# Designing a minibinder against a Bacillus acetyltransferase

The target is an acetyltransferase (GNAT) family protein from Bacillus.

Target sequence: MYFCECLNDSNLPSTPIHETIKLASLDDIERIMKLRSDIAEFPAANESEKMLRQAIETNTGRTYYIEKDGAIIASSSTSAENSLSAMVVGVCTHPNHRGNGYASLILQKMIQDFTNEGRTLCLFYNNPAAGRIYKRLGFKDIGMWTMYR

Starting binder: MSFEERLKKAMKKVFGDKVKAEGYEENNSLYLKLKYDDIKLELYLKESKNLKLFKKFLEASEKEDDEDEKIKEVLKNFKEFVDTAIEDEEEYFQ

Here is the predicted structure of the unmutated complex.
């Protein structure tokens, strides 16, 4: 598993984000969980409903999303947020909406927000195709972590 | 004492003689390879200063309740070893 960080927004496109990216409240949790339930490949390390609720209530994690016709179709979350950094988790797009760059747009908004707050974003990835997207947005590999039997 | 020597000392302090370990620092990079029973851990950090950031990830992952009890024990001990290595480094450089 590759470990990477994004320190600033210097790699982001200069054009405004053309989708409305919303920040979840407690009222949005059910719709976020519905999105996750429709994704067969959703990582086992993704946050449960309890973890999402706790993250919002304690300000230790945020969830960004795009909605179409009242349904949440793409989201990305942070966990373990503190004054210096946060971990990006739960990046997903509904299968019927893939190929439109929604995850990248959500990540751009997250990078903007966390850069403005002086915070580093970090994440783990295994898929090389996902890694190319993150690197294009300004993530840089800072290590590898593997635990196995 | 070099970073590698501090790291090896911390591993032995936390794991005792149960760990087969390799570790070194080169050009600010950290390599760590551990075997504890049937569990293998490999860590590479491009810059060893990122050990604090990595520890933060390790702590976040321990909030999962569905992990194997042996894996939980290994991760707990590995976190303690990381804490020891960080503290020793900070004491030297004030």
């Amino acid at each position: 598993m590759y470990f990477c960080e994004c320190l600033n927004d210097s790699n982001l496109p200069s054009t405004p984000i053309h989708e409305t990216i919303k920040l979840a409240s407690l009222d949005d949790i059910e719709r976020i969980m519905k999105l996750r339930s429709d994704i067969a490949e959703f990582p086992a390390a993704n946050e449960s409903e309890k973890m999402l609720r706790q993250a919002i209530e304690t300000n230790t994690g945020r969830t960004y999303y795009i909605e179409k016709d009242g349904a949440i179709i793409a989201s990305s979350s942070t966990s373990a947020e503190n004054s210096l950094s946060a971990m990006v988790v739960g990046v997903c797009t509904h299968p019927n909406h893939r190929g439109n760059g929604y995850a990248s747009l959500i990540l751009q908004k997250m990078i903007q927000d966390f850069t403005n707050e002086g915070r580093t974003l970090c994440l783990f990835y295994n898929n090389p195709a996902a890694g190319r997207i993150y690197k294009r947005l300004g993530f840089k590999d800072i290590g590898m972590w593997t635990m196995y039997r | 004492m070099s970073f590698e020597e501090r790291l090896k000392k911390a591993m032995k302090k936390v794991f005792g003689d149960k760990v087969k370990a390799e570790g070194y620092e080169e050009n600010n990079s950290l390599y760590l390879k551990l075997k504890y029973d049937d569990i293998k851990l490999e860590l590479y950090l491009k810059e060893s200063k990122n050990l604090k950031l990595f520890k933060k990830f390790l702590e976040a992952s321990e909030k999962e309740d569905d992990e194997d009890e042996k894996i939980k024990e290994v991760l707990k001990n590995f976190k303690e070893f990381v804490d020891t290595a960080i503290e020793d480094e900070e004491e030297y450089f004030q």

Every structure and binding change described here is a computational prediction, not a measurement.

## F54I

With F54I, the binder is predicted to bind much less strongly. F54, on its second helix, rests against target F3 and W145, and the isoleucine candidate has no reliable docking position. A smaller, branched side chain probably cannot replace a ring between these aromatics.

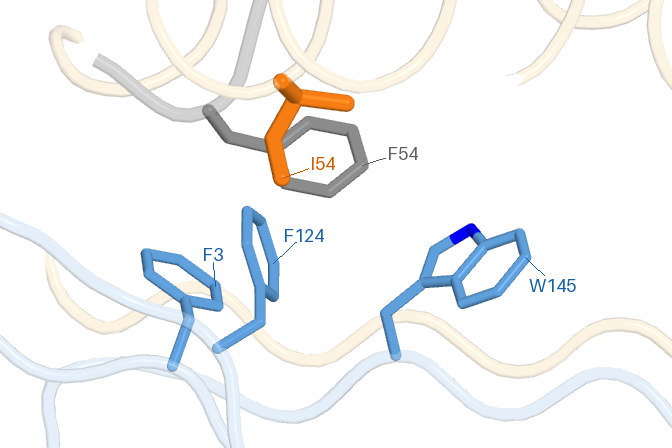
F54I beside target F3, F124 and W145, with the old side chain gray, the new one orange and target residues blue. Dashes in these pictures mark polar contacts in a single prediction; the text follows the consensus of the predictions, so the two can differ.

## K40M and L75W

Together, K40M and L75W loosen the predicted grip. On the binder's third strand, M40 preserves lysine's backbone hydrogen bond and packing with target Y148. On its third helix, W75 reaches target W145 as well as M147. However, binder L43 and Y44 lose packing, and K70 approaches the similarly charged target R149. The bulky tryptophan may displace its neighbours, though neither substitution is isolated.

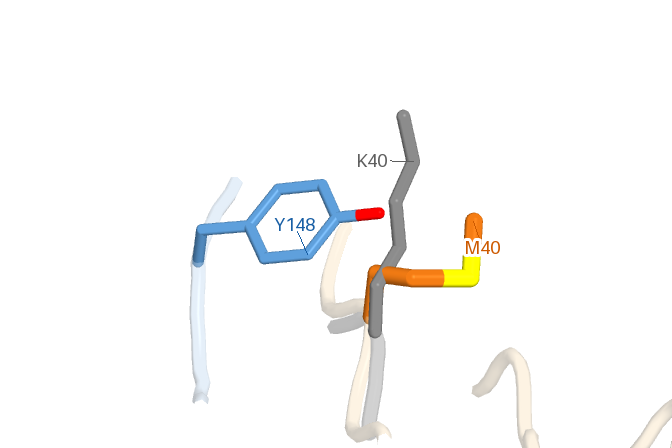
K40M beside target Y148.

## K46P

The K46P candidate is a far worse predicted binder than the running best. K46, in the loop after the third strand, makes a backbone hydrogen bond with target I142 and lies against it. Proline, which has no amide hydrogen to donate, only grazes I142 and G143. Binder Y44 and L53 also lose packing, suggesting a disturbed local backbone.

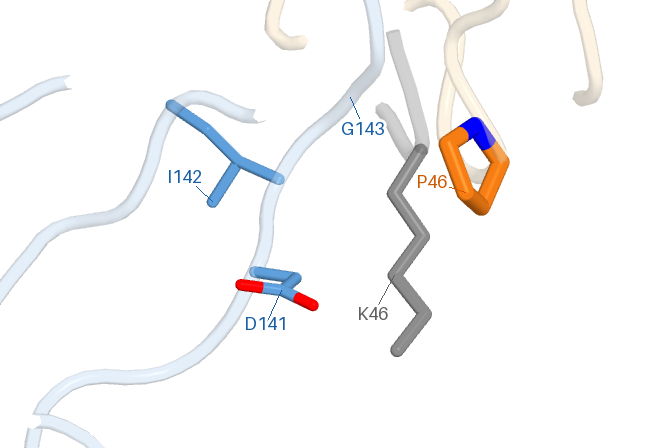
K46P beside target D141, I142 and G143.

## L43F

L43F reduces the modelled affinity. Either side chain at this third-strand position meets target W145, and binder V74 gains contact with target M147. The contacts do not explain the decline.

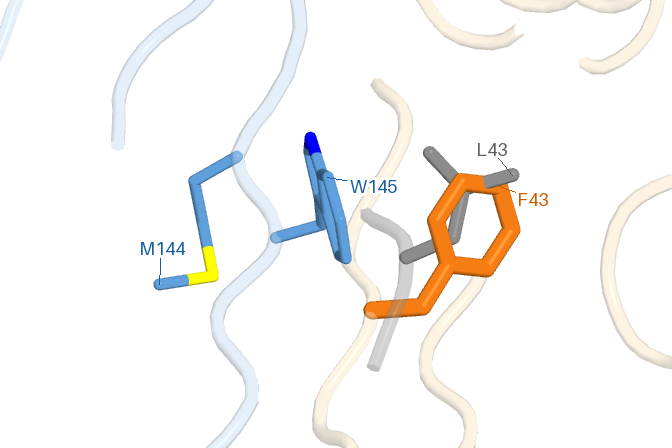
L43F beside target M144 and W145.

## D68A

Should D68A be made, recognition is expected to deteriorate sharply. Binder loop residue D68 forms a salt bridge with target R149, which alanine cannot supply, and no dependable complex emerges. This charge pair probably secures one end of the interface.

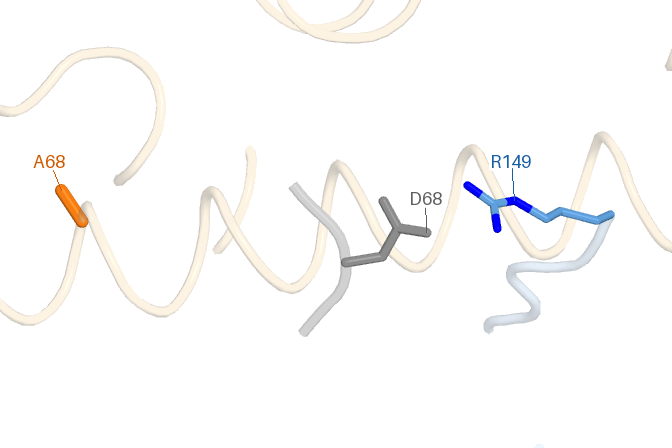
D68A, overlaid on the earlier design's pose, with target R149.

## L41I and N50K

For L41I with N50K, predicted affinity improves. On the third strand, I41 keeps leucine's contact with target W145 and adds M147. On the second helix, N50 only brushes target I142, whereas the longer, positive K50 lies against it and forms a salt bridge with target E5. Either could contribute, and both enter the running best.

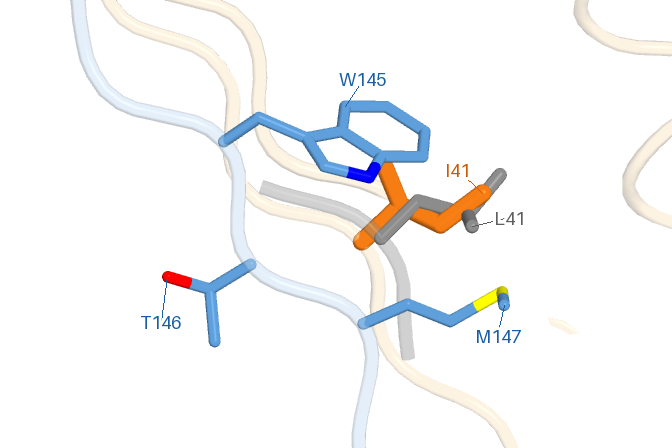
L41I beside target W145, T146 and M147.

## I39V

With I39V, the binder is expected to bind about as strongly. The smaller third-strand residue still meets target M147 and also touches R149. Additional contacts elsewhere bring no clear benefit, so the running best keeps I39.

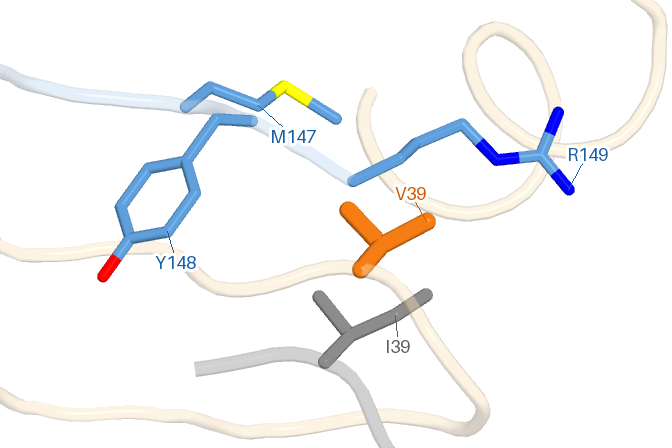
I39V beside target M147, Y148 and R149.

## F54E and F57Y

Together, F54E and F57Y greatly weaken predicted binding, leaving no credible pose. In the running best, these second-helix phenylalanines cover a largely nonpolar patch: F54 meets target F3, F124 and W145, while F57's partners include F3, M87, C122 and F124. Burying a carboxylate or hydroxyl there is probably costly, but their effects cannot be separated.

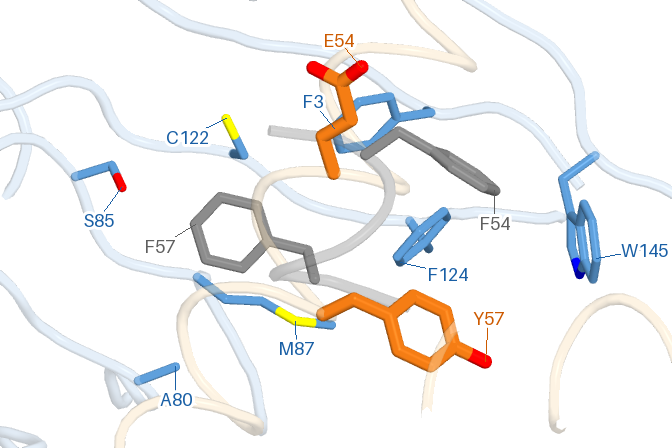
F54E and F57Y, overlaid on the earlier pose, with target F3, M87, F124, W145 and neighbours.

## I41L and L58V

The candidate with I41L and L58V is a worse predicted binder than the running best. Restored L41 still touches target W145 and M147, but shortening second-helix L58 to valine loses its hold on W145. That gap may matter, although the reversion could also contribute. A new hydrogen bond from binder K46 to the backbone of target D141 does not compensate.

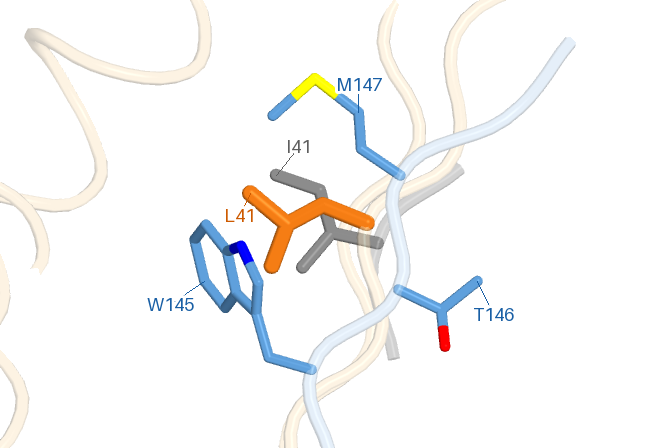
I41L beside target W145, T146 and M147.

## L53A

L53A causes a large drop in modelled affinity, and the binder finds no trustworthy placement. L53, on the second helix, contacts target F3 and C122. Alanine is presumably too short to cover this edge of the hydrophobic patch.

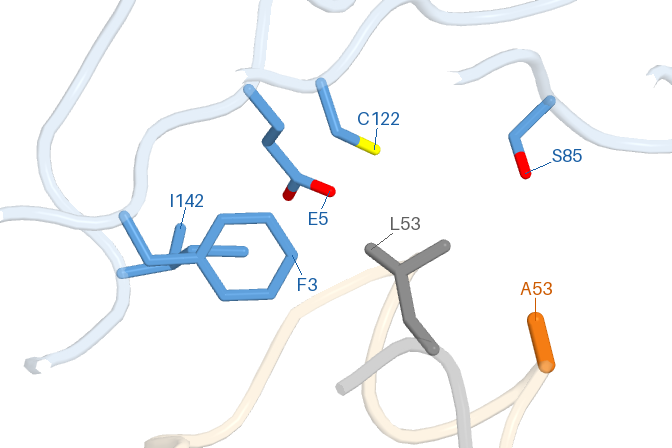
L53A beside target F3, E5, S85, C122 and I142.

## I41Y

Should I41Y be made, recognition is predicted to improve. Tyrosine keeps the same target partners, W145 and M147. Binder I39 gains contact with target R149, while I71 and L75 leave M147. The broad ring may cover the tryptophan and methionine better than isoleucine does, though the contacts alone do not establish this. Y41 joins K50 in the running best.

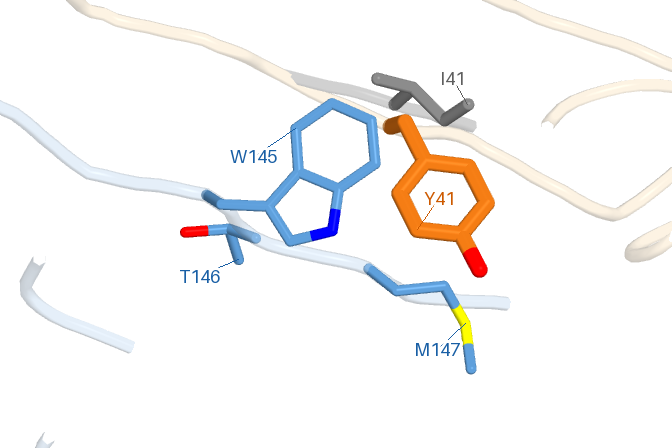
I41Y beside target W145, T146 and M147.

## S61L

For S61L, predicted affinity worsens greatly. The small second-helix serine sits against target F124, whereas leucine loses that contact and only skims W145. Binder F57 shifts toward W145 and away from target A80, A86 and C122. The extra bulk probably disrupts the helix's seating.

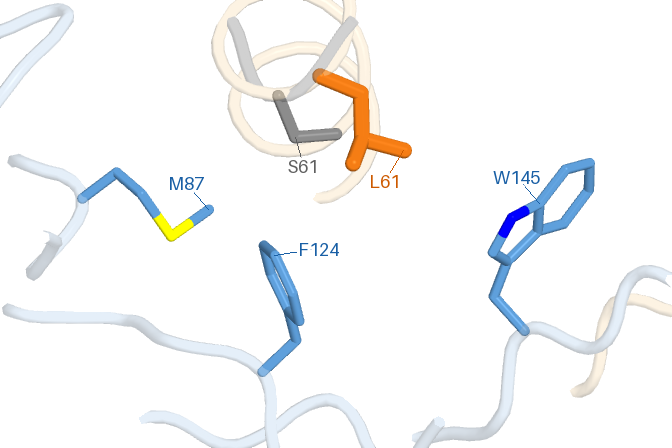
S61L beside target M87, F124 and W145.

## K46E and F57A

With K46E and F57A, the binder is expected to bind much less strongly, and it docks differently. E46 retains the loop's backbone hydrogen bond and packing with target I142. A57 keeps no persistent contact with the patch that phenylalanine covers. Losing the ring is the likelier cause, but the charge reversal is not tested alone.

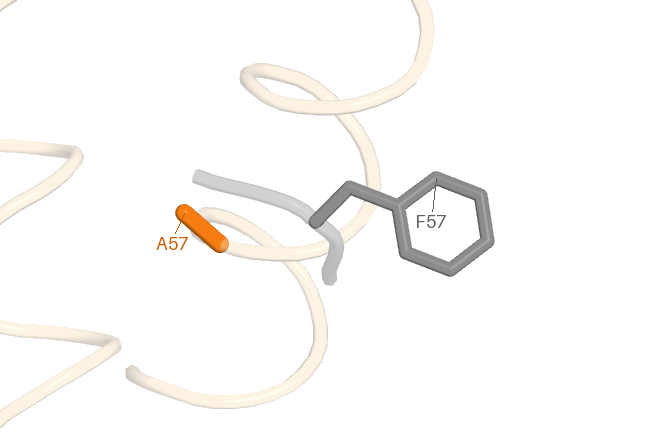
F57A, with the old binder overlaid on the new pose and no target residue near enough to draw.

## D38Y

Put simply, D38Y makes the modelled grip far weaker, with no convincing bound arrangement. D38, in the loop before the third strand, forms a salt bridge with target R149 that neutral tyrosine cannot make. As with binder D68, the negative charge appears important.

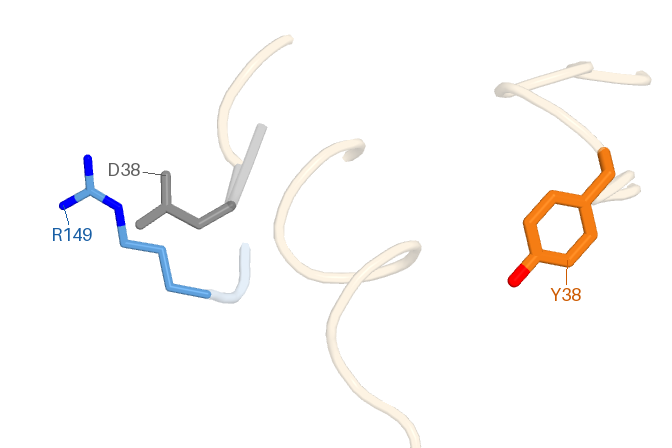
D38Y, overlaid on the earlier pose, with target R149.

## Y44W and E64R

The candidate with Y44W and E64R is a poorer predicted binder than the running best. On the third strand, W44 preserves contact with target G143 and the backbone hydrogen bond with M144. Replacing loop residue E64 removes a like-charge approach to target E47, but arginine hardly reaches that glutamate. Binder F57 loses target F3, A80 and A86, which may outweigh new contacts by K50 and K56.

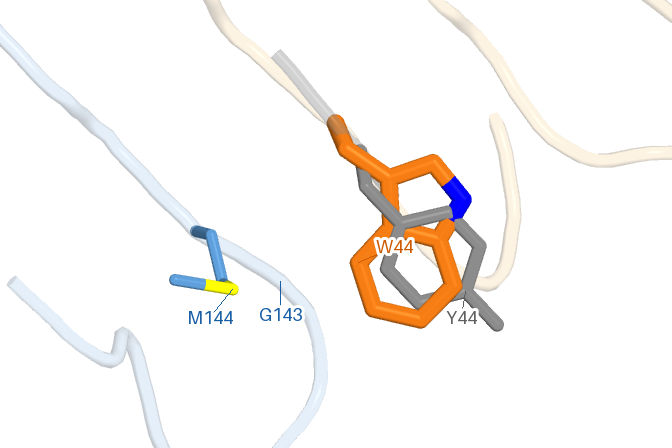
Y44W beside target G143 and M144.

## L34Y and F54Q

Combining L34Y with F54Q greatly reduces modelled affinity and leaves the docking uncertain. L34, on the binder's second strand, is only marginally near target W145. Q54 puts a polar amide where phenylalanine meets target F3, F124 and W145. The result fits the other replacements of F54, although Y34 may share responsibility.

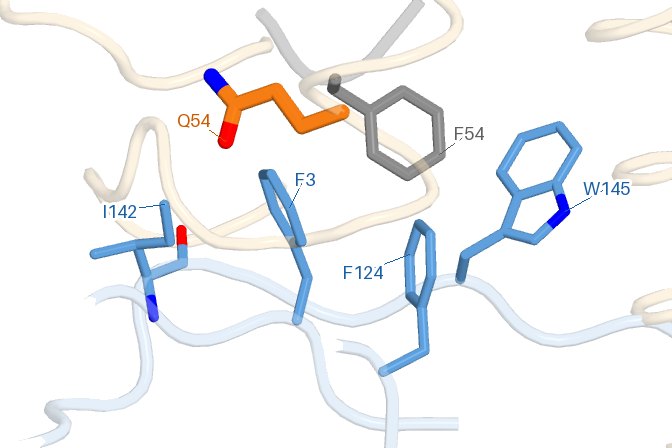
F54Q, overlaid on the earlier pose, with target F3, F124, I142 and W145.

## E64R and Y92A

Should E64R and Y92A be made, recognition is expected to deteriorate. R64 settles against target M51 instead of pairing with E47, while binder loop position 92 has no lasting target contact before or after. Binder F57, L58 and S61 lose contact with target A80, W145 and F124, respectively. Both candidates with R64 disturb second-helix packing, but neither isolates it.

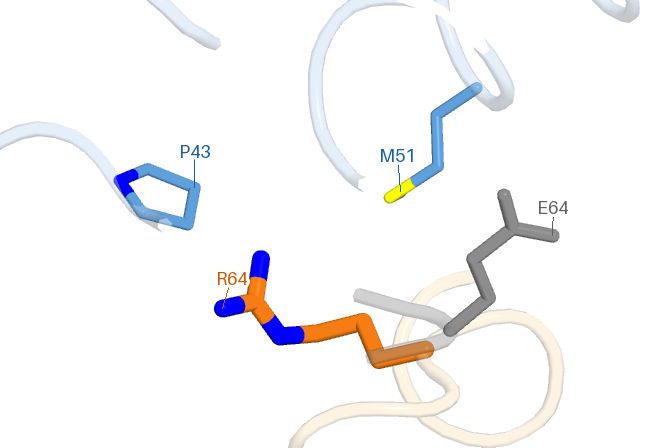
E64R, with the old binder overlaid on the new pose, beside target P43 and M51.

## What this target wants

The best design carries L41Y and N50K relative to the start. It is predicted to bind far better, with a confidently modelled interface.

Final binder: MSFEERLKKAMKKVFGDKVKAEGYEENNSLYLKLKYDDIKYELYLKESKKLKLFKKFLEASEKEDDEDEKIKEVLKNFKEFVDTAIEDEEEYFQ

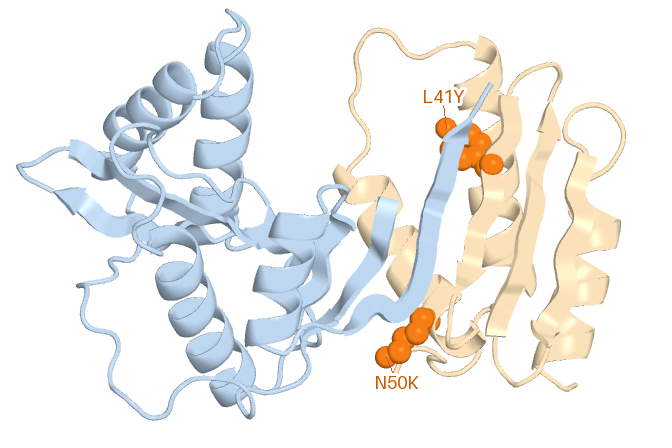
The final complex, with the target pale blue, the binder pale orange and side chains that differ from the start as orange spheres.

The predictions favor a binder whose third strand and following loop pair with the target's backbone from I142 to Y148, through binder positions 40, 42, 44 and 46. Along that strand, they prefer tyrosine at 41, against target W145 and M147, and leucine over phenylalanine at 43. Position 39 accepts isoleucine or valine.

On the binder's second helix, they favor phenylalanines at 54 and 57 over the patch around target F3, M87, F124 and W145, with leucines at 53 and 58 and a small serine at 61. The evidence for 57 and 58 comes only from paired substitutions.

Charges belong at the margins: binder D38 and D68 facing target R149, and probably K50 facing target E5. The predictions argue against neutralizing either aspartate, placing proline at 46, enlarging 61, or making the hydrophobic anchors smaller or more polar.